# Substitutions in a nanobody against a bacterial nucleotidyltransferase

Target, a bacterial nucleotidyltransferase: MTKFQSLYEDFRSALERFDEILKEPKNDIVRDSAIKRFELVFELAWKTTKAYLEDYHNGTCVSPRECFREAFRIGLIEHDEHWIGMTATRNYTVHAYKQALAEKIYVELPQTLIMFKKLAEAFEKNKSA

Starting nanobody: EVQLVESGGGLVQPGGSLRLSCTASGMIFTLFFMGWYRQAPGNQRELAATIGILGSTEYADSVKGRFTISRDKNTVYLQMNSLKPEDTAVYYCHLDLAFGEFGLLEYWGQGTQVTVSS

Computed backbone of the complex, before any changes:
């Protein structure tokens, strides 16, 4: 099992749990859990991308922003501006102990789920080719 | 400091259209949410529309299908179609923004009058 395959399995598992929590009726517990699951999925998304580049494209990246830029360059994802916005959202999760900010972050999470699902689909299509 | 330039208000007949814009400039910041709230005389200020950094949108039920919010970097636009007399209000640009690693700060525009009457 390659480093990419191991990380991709972790990414998929975390993504399923993120999808699950976003289907629950909102309350403070669901919101805070969704933010923590977003943080994990985000970290796995860019680390899986790094492993993908290293294992299959003779490349690398060392930060979330760089990894998503490289993913766009090789055609793995379509729109890098939204990934930059997602990186900003991730950075602000460190302040999610503030209820007003946690509410704002939570509103954006359904869009992040859509983007992560597209990335997972792209990995699936390209891991066999 | 953040500076706001609002435009696009005015007087229009029922069924007409207006396009509001709000541009934020100044120090380096990240615009997390942008949008408009409106206040008719004697009423509380209420949400009209917002758009988030990832493109998520929210609309008041009373404007859905008639108003469209969009953003381009530091500028947010509200296209208002099929305007009704009940849309008459002062429309305030509202921004949630952050400076570096600080939390979100709210900024409000001075307001733009929209009047819909025969």
């Amino acid at each position: 099992m390659t480093k990419f395959q191991s990380l991709y399995e972790d990414f998929r598992s975390a993504l399923e749990r993120f999808d699950e929590i976003l289907k629950e009726p909102k309350n403070d517990i669901v919101r805070d859990s969704a933010i923590k699951r977003f943080e994990l999925v985000f970290e796995l998304a860019w680390k899986t991308t790094k492993a993908y580049l290293e294992d299959y494209h003779n490349g690398t990246c060392v930060s979330p922003r760089e990894c998503f830029r490289e993913a766009f360059r090789i055609g793995l994802i379509e729109h890098d501006e939204h990934w930059i916005g997602m990186t900003a959202t991730r950075n602000y999760t460190v302040h999610a102990y503030k209820q007003a900010l946690a509410e704002k972050i939570y509103v954006e999470l359904p869009q992040t789920l859509i983007m992560f699902k597209k990335l997972a689909e792209a990995f699936e299509k390209n891991k066999s080719a | 400091e953040v500076q706001l330039v609002e435009s696009g208000g005015g007087l229009v007949q029922p069924g007409g259209s207006l396009r509001l814009s709000c541009t934020a400039s100044g120090m380096i910041f990240t615009l997390f949410f942008m949008g408009w709230y409106r206040q008719a005389p004697g009423n509380q200020r209420e949400l009209a529309a917002t758009i988030g950094i990832l493109g998520s949108t929210e609309y008041a039920d009373s404007v859905k299908g008639r108003f469209t919010i969009s953003r381009d970097k530091n500028t947010v636009y509200l296209q208002m179609n099929s305007l009704k007399p009940e849309d008459t209000a002062v429309y305030y640009c509202h921004l949630d923004l952050a400076f570096g690693e600080f939390g979100l700060l709210e900024y409000w525009g001075q307001g733009t009058q929209v009047t819909v009457s025969s």

The site is mostly helical and lies between target residues H82 and T112. Initially, the binder's CDR1 lies against target Y92, L101 and their neighbors, CDR2 meets G85, M86 and E108, and CDR3 reaches Y92, L101 and K104. Numbering is sequential along each chain and follows no antibody scheme.

All structures and changes in binding described here are predictions, not measurements. Each candidate is built on, and compared with, the best design so far, called the working design.

## L54R and D96Q

Changing L to R at position 54 and D to Q at position 96 is computed to be strongly unfavorable. Binder L54 had packed among target H82, G85, M86, E108 and Q111, while D96 formed a salt bridge with target K104. The candidate has no reliable pose, and either substitution could be responsible.

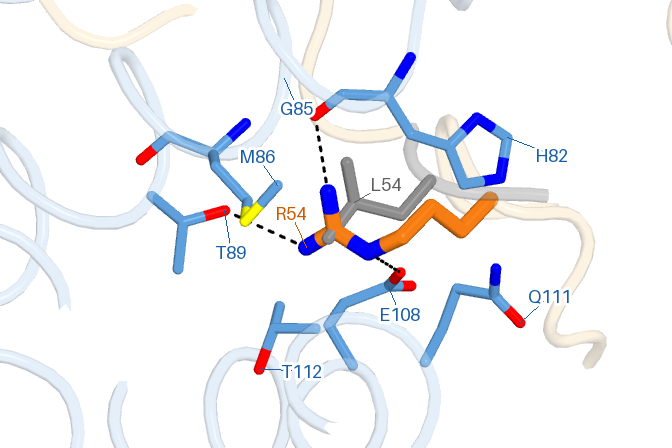
L54R near target H82, M86 and E108, with the old side chain gray, the new one orange and target residues blue. These views use one predicted model apiece and draw its polar contacts as dashes; the text counts only contacts that most of the models share.

## G52Y

With G to Y at position 52, the candidate comes out behind in the prediction. The glycine only grazes target E108, and the tyrosine variant cannot be placed with confidence. There may be too little room for a ring.

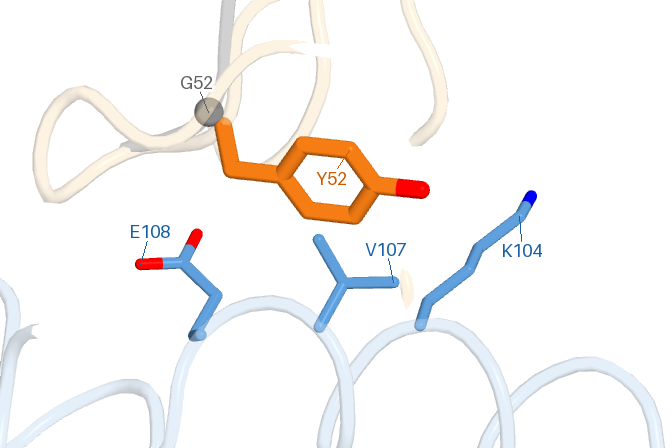
G52Y beside target K104, V107 and E108.

## F32N and I53D

Together, F to N at position 32 and I to D at position 53 come out far behind in the prediction. Binder F32 had covered target T89, Y92, L101, K104 and I105, and I53 lay against G85. No dependable pose remains, plausibly because polar groups replace nonpolar packing.

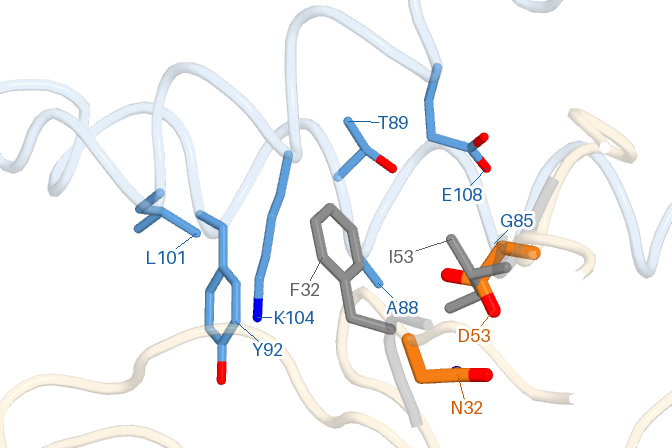
I53D and F32N with target G85, Y92 and L101.

## L54M

The substitution L to M at position 54 is computed to be favorable. Methionine keeps leucine's packing and the backbone hydrogen bond to target E108, and also reaches T112, perhaps thanks to its longer, flexible chain. Binder S56 gains contact with target V107. M54 enters the working design.

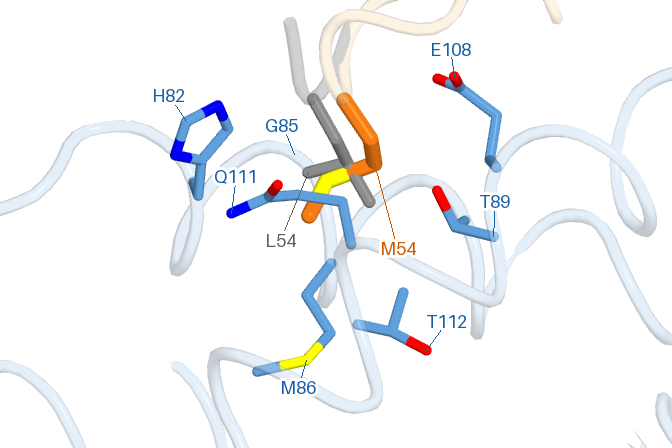
L54M among target H82, M86, Q111 and T112.

## F99V

Predicted binding is essentially unchanged by F to V at position 99. Both side chains merely brush target Y92, so the ring seems to contribute little. F99 stays.

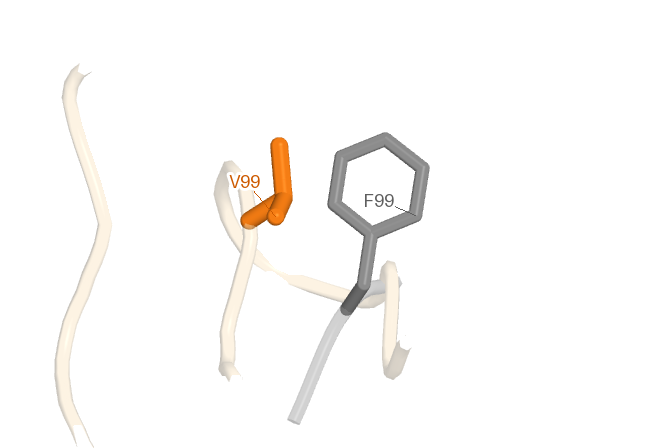
F99V, with the old binder laid onto the new pose and no target residue close enough to draw.

## F32I, G52S and S56Y

This candidate combines F to I at position 32, G to S at position 52 and S to Y at position 56, and is computed to be very unfavorable. Binder F32 had touched target L101 and I105, G52 lay near E108, and S56 hydrogen-bonded to E108. Without a trustworthy pose, the cause is unresolved.

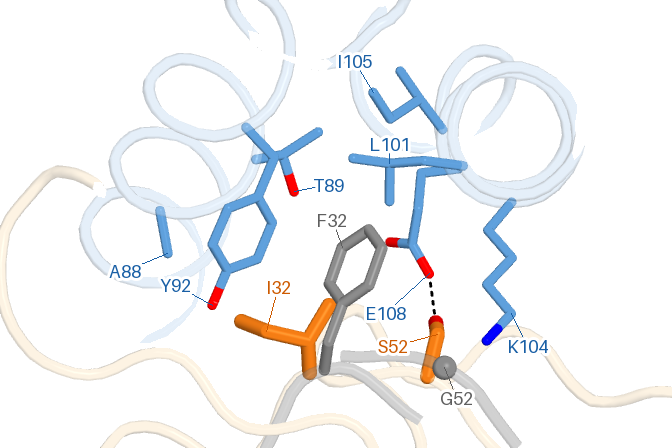
F32I and G52S near target L101, I105 and E108.

## F33L and I53Y

The prediction puts F to L at position 33 with I to Y at position 53 far behind. Binder F33 had rested on target K104, V107 and E108, and I53 on G85. The pose becomes uncertain. Both replacements can still make nonpolar contacts, so shape may be the problem.

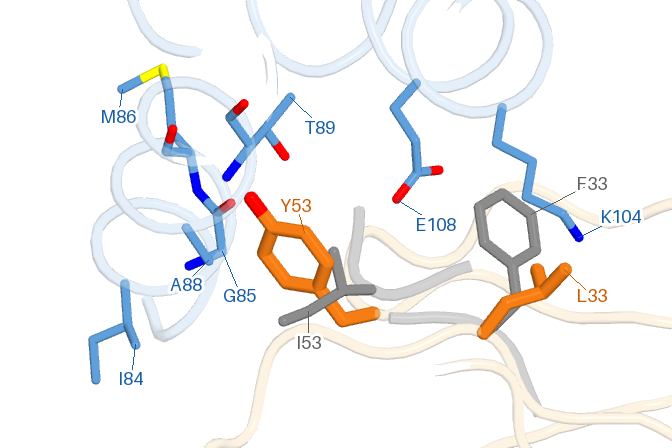
I53Y and F33L, with the variant laid onto the earlier pose, near target G85, K104 and E108.

## T50Y, S56T and L104F

Changing T to Y at position 50, S to T at position 56 and L to F at position 104 comes out ahead in the prediction. Binder Y50 packs against target K104, where threonine made no lasting contact. T56 retains a hydrogen bond to target E108 and contact with V107. Binder F104 extends leucine's contact with target L101 to Y92, H95 and K98.

Elsewhere, binder L31 gains target I84, A88 and Y92, while F33 leaves V107. Broader aromatic coverage may explain the gain, though no substitution is isolated. All three are carried forward.

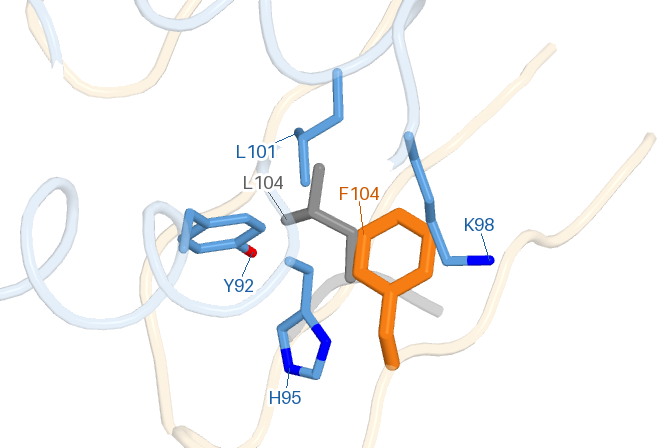
L104F with target Y92, H95, K98 and L101, the old binder laid onto the new pose.

## L31Y, I53Y and A98Y

The set L to Y at position 31, I to Y at position 53 and A to Y at position 98 is computed to be highly unfavorable. The original residues fit around target I84, G85, A88 and Y92. The added rings may crowd this helix, but no credible pose is available to show it.

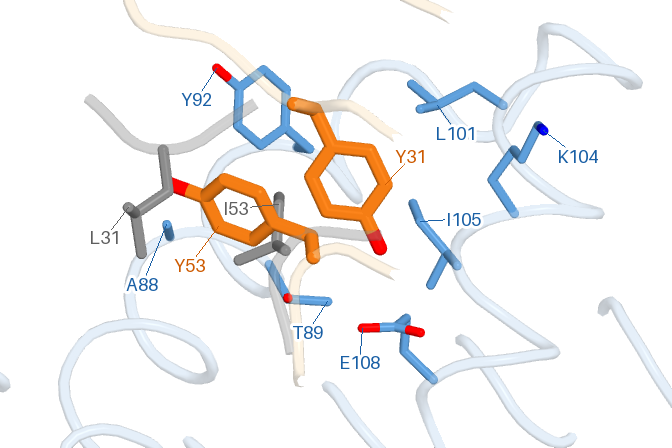
I53Y and L31Y near target A88, T89 and Y92.

## M54S

On its own, M to S at position 54 falls far behind in the prediction. Methionine had filled the space bordered by target H82, G85, M86, E108, Q111 and T112. Serine yields no convincing pose, presumably because it is too small and polar to fill that space.

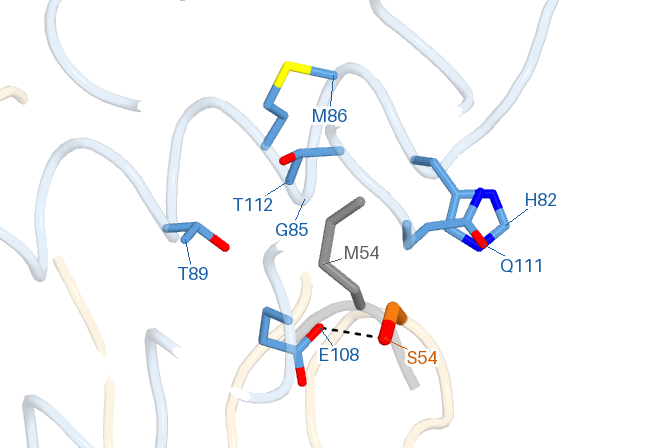
M54S among target H82, M86, Q111 and T112.

## T30A, D96Y and G100L

The computed outcome is about level for T to A at position 30, D to Y at position 96 and G to L at position 100. Position 30 had little contact to lose. Binder Y96 trades the salt bridge for packing on target A100, L101 and K104, and binder E58 now pairs with K104. Binder positions 100 and 103 lose their backbone hydrogen bonds to target H95. Gains and losses may cancel, and the working design is unchanged.

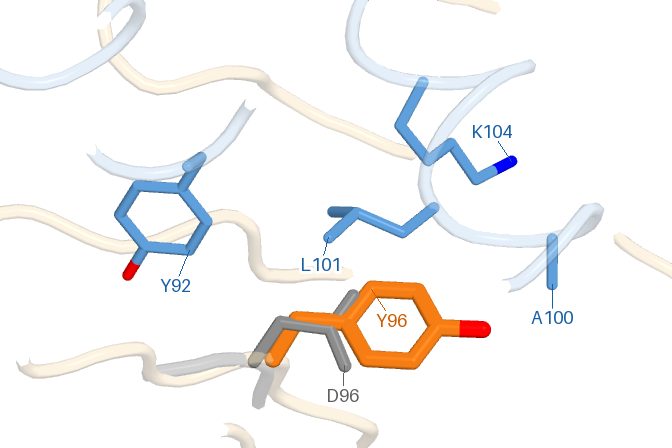
D96Y with target Y92, A100, L101 and K104.

## D96E and G100Y

Pairing D to E at position 96 with G to Y at position 100 is computed to be strongly unfavorable. Binder E96 keeps the salt bridge to target K104, and Y100 packs on N91 and V94. However, the backbone bonds to target H95 disappear, as does packing of binder L31 on A88 and F104 on Y92. The preceding candidate shared most of these losses, so they do not fully explain the drop.

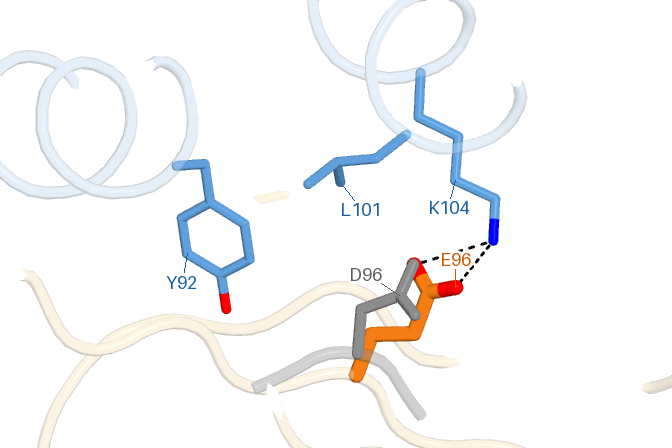
D96E with target Y92, L101 and K104.

## M54L and D96I

With M to L at position 54 and D to I at position 96, the prediction places the candidate ahead. The restored leucine gives up target H82 and T112. Binder I96 keeps the backbone bond to target Y92 but loses the salt bridge to K104, which binder E58 takes over. Binder G55 gains a backbone bond to target E108.

The charge at position 96 therefore appears dispensable, although neither substitution can be credited alone. Both join the working design.

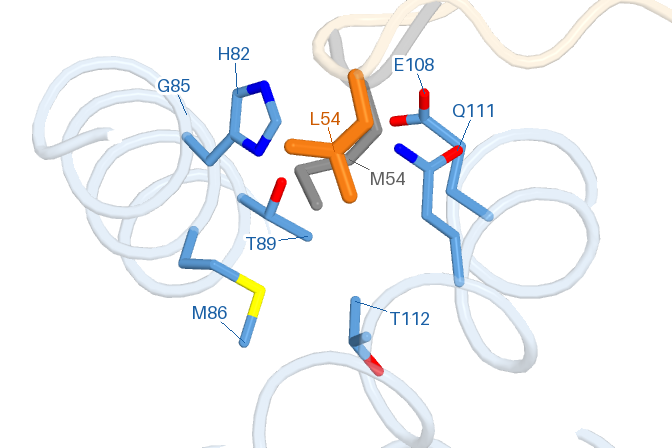
M54L among target G85, M86, E108 and Q111.

## G52I and L97I

G to I at position 52 with L to I at position 97 comes out far behind in the prediction. Position 97 stays marginal to target Y92. Binder I52 now presses on target K104, V107 and E108, but T56 loses its hydrogen bonds to E108 and L54 leaves M86. The new side chain may displace CDR2.

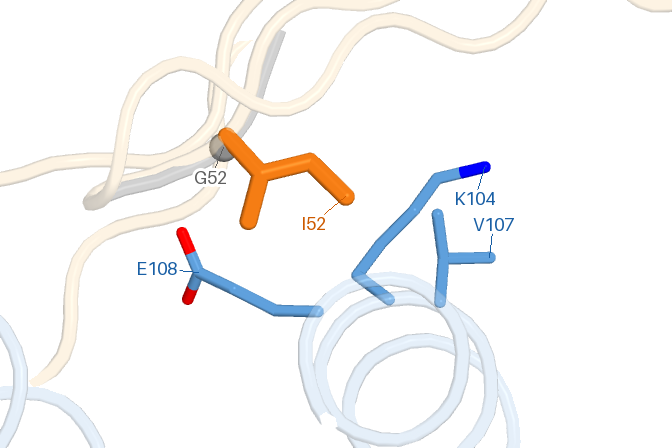
G52I against target K104, V107 and E108.

## L31I, G52Q and T56I

A large unfavorable change is computed for L to I at position 31, G to Q at position 52 and T to I at position 56. Binder I31 loses target I84. Q52 adds packing and a hydrogen bond to the backbone of target K104, but binder positions 55 and 56 no longer hydrogen-bond to E108. Those bonds may matter more than the new contacts.

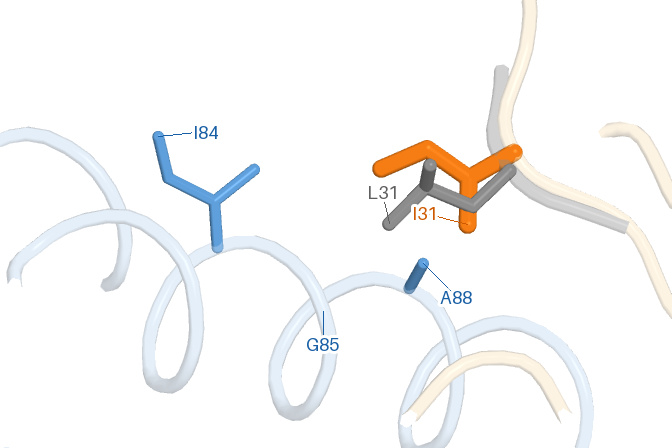
L31I beside target I84, G85 and A88.

## F33D

Substituting F to D at position 33 leaves the candidate far behind in the prediction. In the working design, this ring now covers target Y92, L101, K104 and I105. Aspartate makes no persistent contact and the pose changes, suggesting that the patch needs nonpolar bulk despite its lysine.

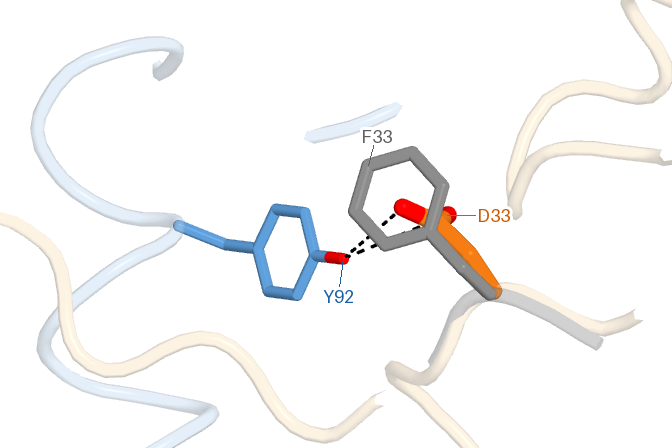
F33D near target Y92, with the old binder laid onto the new pose.

## E58L and F99E

The combination of E to L at position 58 and F to E at position 99 is computed to be favorable. Binder L58 keeps contact with target V107 but gives up the K104 salt bridge, while I96 gains packing on target L101 and K104. Position 99 has no stable contact before or after. Binder L54 loses target Q111, and T56 loses a hydrogen bond to E108. Nonpolar packing may outweigh these losses, but the substitutions are not separated. Both are kept.

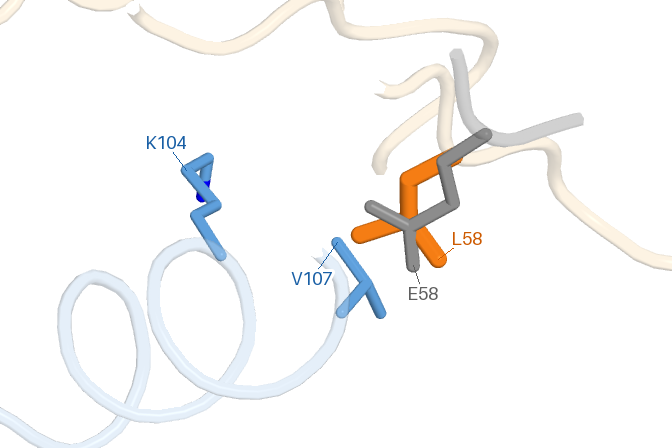
E58L with target K104 and V107.

## What the predictions favor

This last candidate is the best overall, with a confidently modelled interface and predicted binding far ahead of the start.

Its sequence: EVQLVESGGGLVQPGGSLRLSCTASGMIFTLFFMGWYRQAPGNQRELAAYIGILGTTLYADSVKGRFTISRDKNTVYLQMNSLKPEDTAVYYCHLILAEGEFGFLEYWGQGTQVTVSS

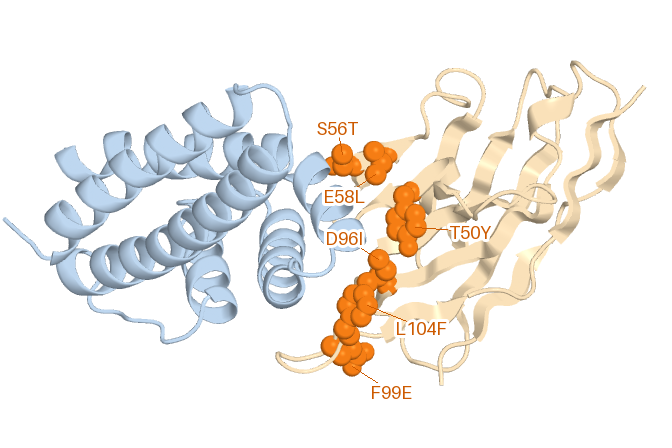
The final complex, with the target pale blue, the binder pale orange and side chains that differ from the start as orange spheres.

The predictions favor nonpolar coverage of this helical face. Single substitutions give the clearest support: an aromatic ring at binder position 33 over target Y92, L101 and I105, leucine or methionine at 54 against G85 and M86, and glycine at 52. That glycine probably lets the backbone of binder residues 53 to 56 approach and hydrogen-bond to target E108.

Combined substitutions support aliphatic side chains at binder positions 31 and 53 near target A88, threonine at 56, leucine at 58 against V107, and phenylalanine at 104 against H95, K98 and L101. Target K104 needs no salt bridge in the model, where binder Y50 and I96 pack against it and framework Y37 supplies a hydrogen bond. Binder I96 and A98 hold target Y92 through backbone hydrogen bonds, while position 99 appears tolerant.

The predictions argue against a small polar or acidic residue in the packing sites at 33 and 54, and against bulk at 52, even when it adds contacts. Tyrosine or aspartate at 53 also looks risky, though neither is tested alone.